# An antibody Fv against a beetle fatty acyl-CoA reductase

A helical glutamate, with an aspartate and an isoleucine one turn further along, marked the site on fatty acyl-CoA reductase from Zophobas morio. The site continued across neighbouring strands to another helix. All the structures and outcomes described here came from model predictions, and none from experiment.

The target, possibly a single domain of the enzyme: MSNNSQIVNFFKNQTIFLTGGTGLIGKLLVEKLLRTSFDVKKIYILVRAKHGKNCQQRFDHFFNNSCFEKINQENKSKVSFISGDCRKPDLGLKSEDVDILKTETTCIIHAAANVNFR

The starting Fv: VH: QVQLVQSGAEVRKPGASVTVSCKTSGYTFTNGGVVWVRQAPGQGLEWMGVIFPKAGRTYFAQKFKGRVTLTRDTSTSTVFMELSSLRSDDTAIYYCARKYPVNNPGVSYTVFDFWGQGTLVTVSS VL: DIVMTQSPLSLPVTPGEAASISCRSSQSVQDSLGNNKLDWYLQKPGQSPQLLIYLASNRYTGVPHRFSGSGSGTEFTLKISRVEAEDVGVYYCMQNYDPRTFGQGTKVEIK

HC and LC denote the antibody's heavy and light chains, and unprefixed residues belong to the target. Numbering runs sequentially along each chain.

At the start, CDR-H2 covered the helix bearing Glu96, Asp99 and Ile100, while CDR-L3 supplied a salt bridge to Glu96. CDR-H3 hydrogen-bonded along the strand from Val79 to Phe81, and CDR-L1 reached Cys55. Each variant was built on the current lead and compared with it.

## Leucine in place of HC Val50

With leucine in place of HC Val50, the Fv was expected to be a much stronger binder, and it became the current lead. In CDR-H2, the valine had only grazed Glu96, whereas leucine packed against it. HC Arg57 and HC Tyr59 gained hydrogen bonds to Ser95, and the tyrosine added one to the Glu96 backbone. HC Lys54 lost its packing on Thr103, and LC Tyr97 its bond to Lys94. The extra carbon probably filled a gap beside the glutamate and helped seat the loop on the helix.

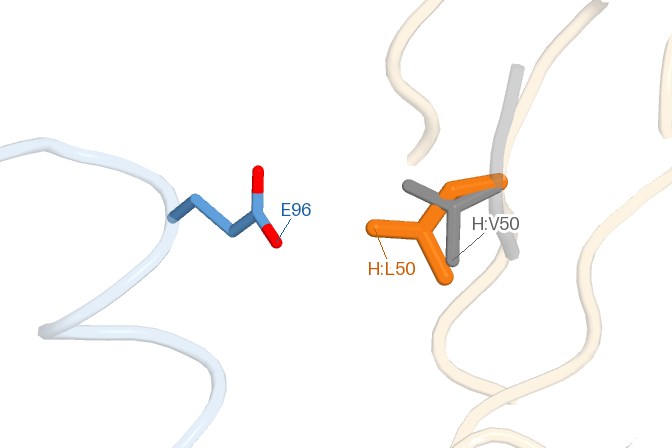
Leucine in place of HC Val50 beside Glu96, with the old side chain gray, the new one orange and the target's residues blue. In every panel, a dashed line is a polar contact in that particular model; the text follows the consensus of the predictions, so the two can differ.

## Isoleucine in place of LC Leu33

Isoleucine in place of LC Leu33 was inferior by the score. This CDR-L1 leucine had packed against Cys55, Arg58, Phe81, Ile82 and Ser83, with a backbone-to-backbone hydrogen bond to Cys55. Isoleucine lost Ile82 and both interactions with Cys55, although LC Ser32 picked up Ala49. The two side chains are similarly hydrophobic, so branching next to the backbone probably spoiled the fit.

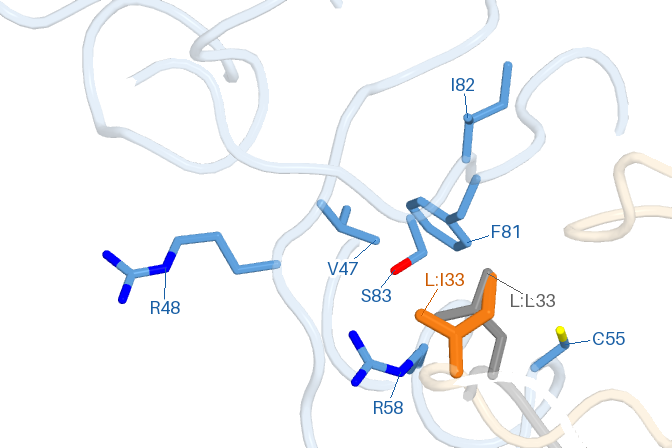
Isoleucine in place of LC Leu33, with Cys55, Arg58, Phe81, Ile82 and Ser83.

## Glutamate in place of LC Arg100

Glutamate in place of LC Arg100 was expected to give a far weaker binder. The CDR-L3 salt bridge to Glu96 became a close approach of two negative charges. Both hydrogen bonds to Ser95 gained with HC Leu50 disappeared, as did the bond from HC Gly106 to Phe81. Repulsion at Glu96 plausibly unsettled the wider interface.

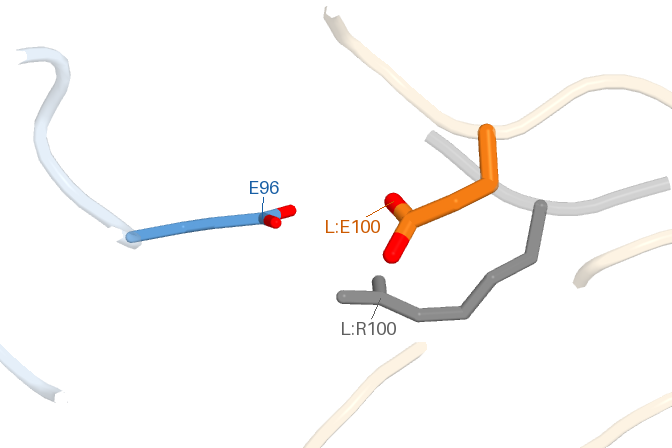
Glutamate in place of LC Arg100, with Glu96.

## Glutamate in place of HC Gly106

By the score, glutamate in place of HC Gly106 was greatly inferior. The CDR-H3 glycine had paired its backbone with Val79 and Phe81. Glutamate kept only the Phe81 bond, while packing on Cys55, Gln56 and Phe59 and hydrogen-bonding to Gln56. HC Val107 lost its bond to Ser80, and LC Leu33 its packing on Cys55. Partly burying a charge without a counterion may have cost more than the new contacts returned.

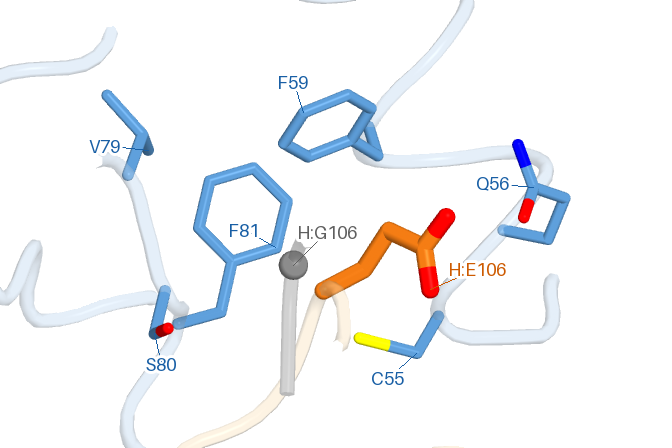
Glutamate in place of HC Gly106, with Cys55, Gln56, Phe59, Val79 and Phe81.

## Alanine in place of HC Asn31

Alanine in place of HC Asn31 left the score essentially unchanged, and the current lead stood. Both side chains merely brushed Thr103 from CDR-H1, suggesting that the amide had contributed little.

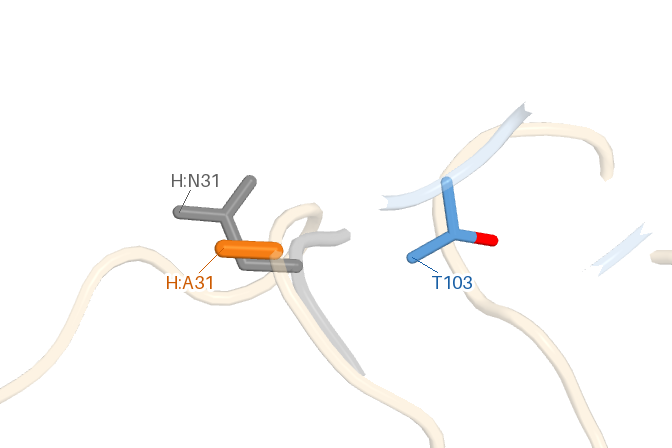
Alanine in place of HC Asn31, with Thr103.

## Tyrosine in place of HC Pro105

A weaker binder was expected with tyrosine in place of HC Pro105. Tyrosine packed on Phe59 and Ser77 just as proline had, so the larger ring found no new partner, while HC Arg57 lost its bond to Ser95. Proline's restraint on the CDR-H3 backbone may have been what mattered.

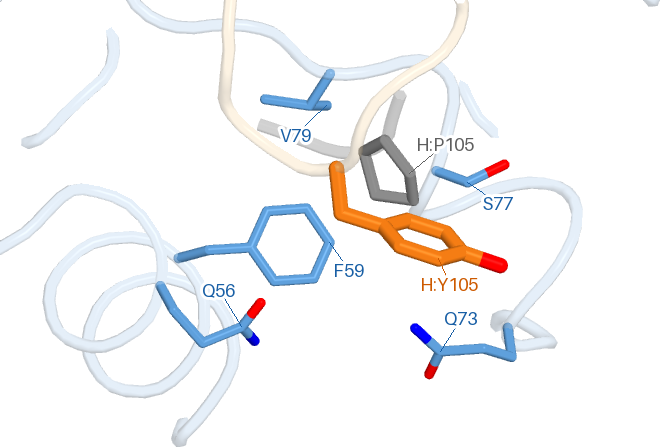
Tyrosine in place of HC Pro105, with Gln56, Phe59 and Ser77.

## Aspartate in place of HC Asn31

Aspartate in place of HC Asn31 scored about level with the current lead and was not adopted. It too made only glancing contact with Thr103, and it formed no salt bridge. This position seemed too peripheral for either charge or truncation to register.

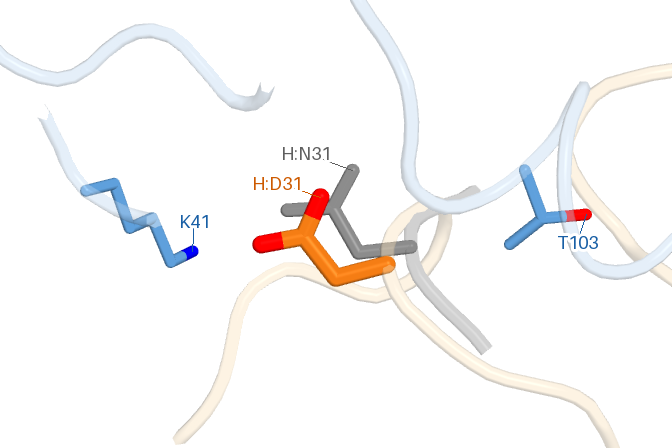
Aspartate in place of HC Asn31, with Lys41 and Thr103.

## Aspartate in place of HC Pro101

The variant with aspartate in place of HC Pro101 was far inferior by the score. The CDR-H3 proline had rested against Glu104. Aspartate formed a salt bridge with Lys42 but also put its charge close to Glu104. That repulsion, perhaps with a loosening of the loop, apparently outweighed the new ion pair.

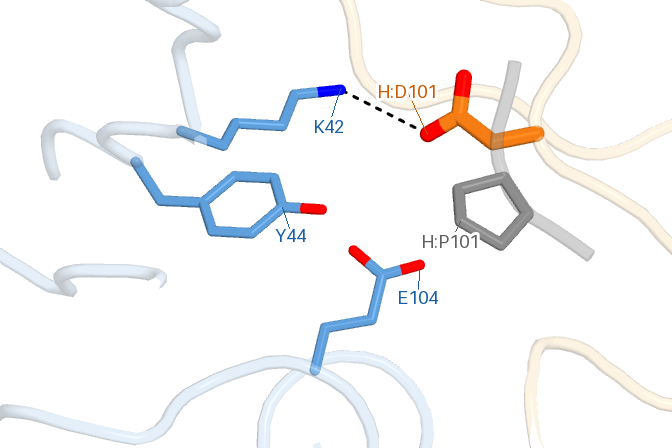
Aspartate in place of HC Pro101, with Lys42, Tyr44 and Glu104.

## Methionine in place of HC Val107

Methionine in place of HC Val107 made for an expected weaker binder. The backbone hydrogen bond to Ser80 survived, HC Asn104 added another, and HC Ser108 gained packing on Ile82. These contacts did not explain the decline. Valine's preference for an extended backbone may have suited this stretch of CDR-H3 alongside a target strand.

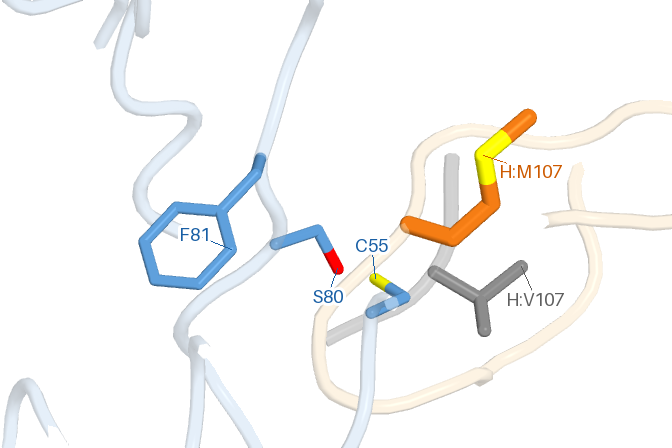
Methionine in place of HC Val107, with Cys55, Ser80 and Phe81.

## Tryptophan in place of HC Gly106

Tryptophan in place of HC Gly106 proved inferior by the score. Like glutamate, it packed on Cys55, Gln56 and Phe59, keeping the backbone bond to Phe81 but not to Val79. HC Asn104 and HC Ser108 gained backbone hydrogen bonds, yet LC Leu33 lost its packing on Arg58, Phe81 and Ile82. The bulky indole probably crowded the neighbouring light-chain loop.

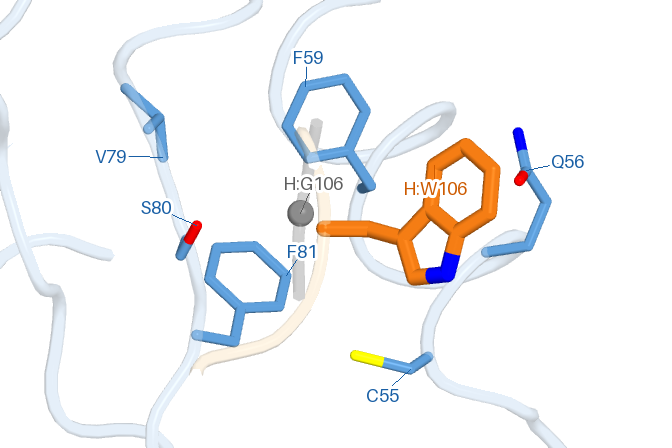
Tryptophan in place of HC Gly106, with Cys55, Gln56, Phe59, Val79 and Phe81.

## Asparagine in place of HC Phe52

With asparagine in place of HC Phe52, a much weaker binder was expected. In the current lead, this CDR-H2 ring lay across Glu96, Asp99 and Ile100. Asparagine instead hydrogen-bonded to Asp99 and Thr103 and packed only on Thr103. HC Leu50 came away from Glu96, HC Lys54 lost a bond to the Lys102 backbone, and HC Arg57 lost its bond to Ser95. Despite its acidity, this helix face seemed to need a broad nonpolar cover.

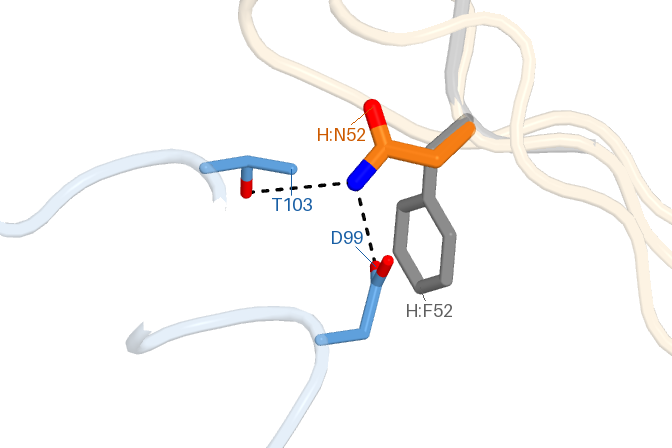
Asparagine in place of HC Phe52, with Asp99 and Thr103, the old binder being superimposed on the new pose.

## Asparagine in place of HC Ser108

The score rated asparagine in place of HC Ser108 as far inferior. This CDR-H3 serine had packed on Tyr44, and asparagine touched both Tyr44 and Ile82, so the contacts offered no clear cause. Possibly a larger amide was pressed against these side chains without a hydrogen-bond partner.

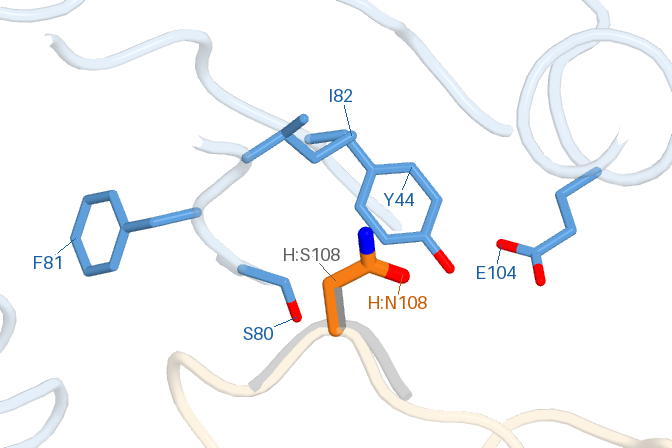
Asparagine in place of HC Ser108, with Tyr44, Ile82 and Glu104.

## Proline in place of HC Gly106

Proline in place of HC Gly106 was superior by the score, and this variant became the current lead, retaining HC Leu50. Proline gave up the Val79 bond, kept the one to Phe81, and packed on Cys55, Gln56 and Phe59. HC Lys99 gained packing on Ile100, while HC Pro105 left Phe59 and LC Leu33 left Arg58 and Ile82.

Glutamate and tryptophan had reached the same three residues, so that packing alone could not account for the gain. Proline probably supplied it without charge or excess bulk, while stiffening the loop. Unlike tryptophan, it also left LC Leu33 against Phe81.

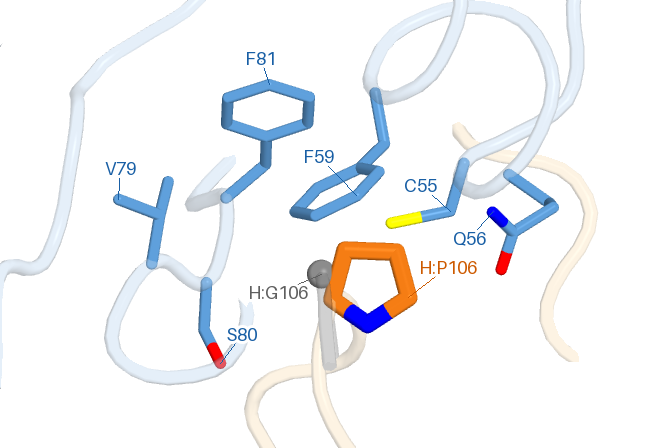
Proline in place of HC Gly106, with Cys55, Gln56, Phe59, Val79 and Phe81.

## Alanine in place of HC Lys54

Alanine in place of HC Lys54 was expected to bind about as well as the current lead, which was kept. The CDR-H2 hydrogen bond to the Lys102 backbone gave way to a light touch on Thr103. HC Gly32 bonded to Thr103, HC Thr110 replaced HC Lys99 against Ile100, and HC Val107 lost its Ser80 bond. The lysine's contribution appeared small or easily offset.

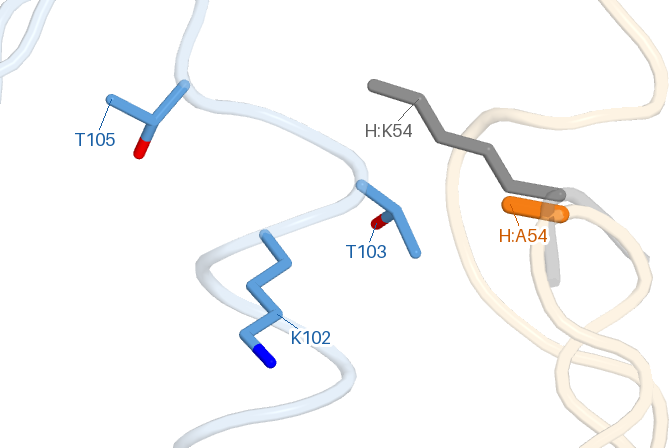
Alanine in place of HC Lys54, with Lys102, Thr103 and Thr105.

## Leucine in place of LC Tyr97

Leucine in place of LC Tyr97 yielded a variant expected to be a weaker binder. In the current lead, this CDR-L3 tyrosine again had a backbone hydrogen bond to Lys94, whereas leucine made no persistent target contact. LC Asp98 now lay near the like-charged Glu96, and HC Val107 lost its Ser80 bond. The aromatic ring may have held the loop so that its aspartate stayed clear.

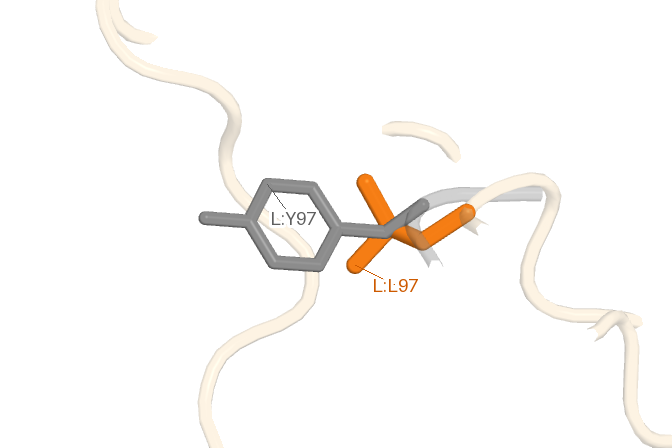
Leucine in place of LC Tyr97, with no target residue near enough to be drawn.

## What the target wants from a binder

The best design carried leucine in place of HC Val50 and proline in place of HC Gly106. It was expected to be a much stronger binder than the starting Fv, and its interface was predicted with confidence.

The final Fv: VH: QVQLVQSGAEVRKPGASVTVSCKTSGYTFTNGGVVWVRQAPGQGLEWMGLIFPKAGRTYFAQKFKGRVTLTRDTSTSTVFMELSSLRSDDTAIYYCARKYPVNNPPVSYTVFDFWGQGTLVTVSS VL: DIVMTQSPLSLPVTPGEAASISCRSSQSVQDSLGNNKLDWYLQKPGQSPQLLIYLASNRYTGVPHRFSGSGSGTEFTLKISRVEAEDVGVYYCMQNYDPRTFGQGTKVEIK

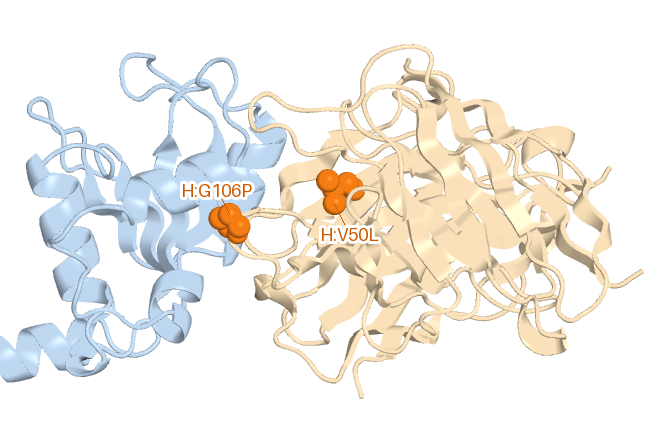
The whole final complex, with the target pale blue, the binder pale orange and the side chains that differ from the start as orange spheres.

Around Glu96, the predictions favored nonpolar packing from HC Leu50 and HC Phe52 together with positive charge from LC Arg100. In the final model, HC Lys99 also formed a salt bridge to Glu96, while HC Arg57 and HC Tyr59 hydrogen-bonded to Ser95. LC Tyr97 was preferred to leucine beside Lys94.

Along the Phe81 strand and the Cys55 helix, the predictions favored backbone hydrogen bonds and compact CDR-H3 side chains: HC Pro105, HC Pro106, HC Val107 and HC Ser108. LC Leu33 suited the adjoining surface better than isoleucine, and HC Pro101 was preferred to aspartate against Glu104. HC Asn31 and HC Lys54 tolerated the substitutions tried.

They disfavored negative charge near Glu96, Glu104 or Phe59, a small polar replacement for HC Phe52, and long or bulky side chains in the strand-pairing stretch of CDR-H3, even where these added contacts.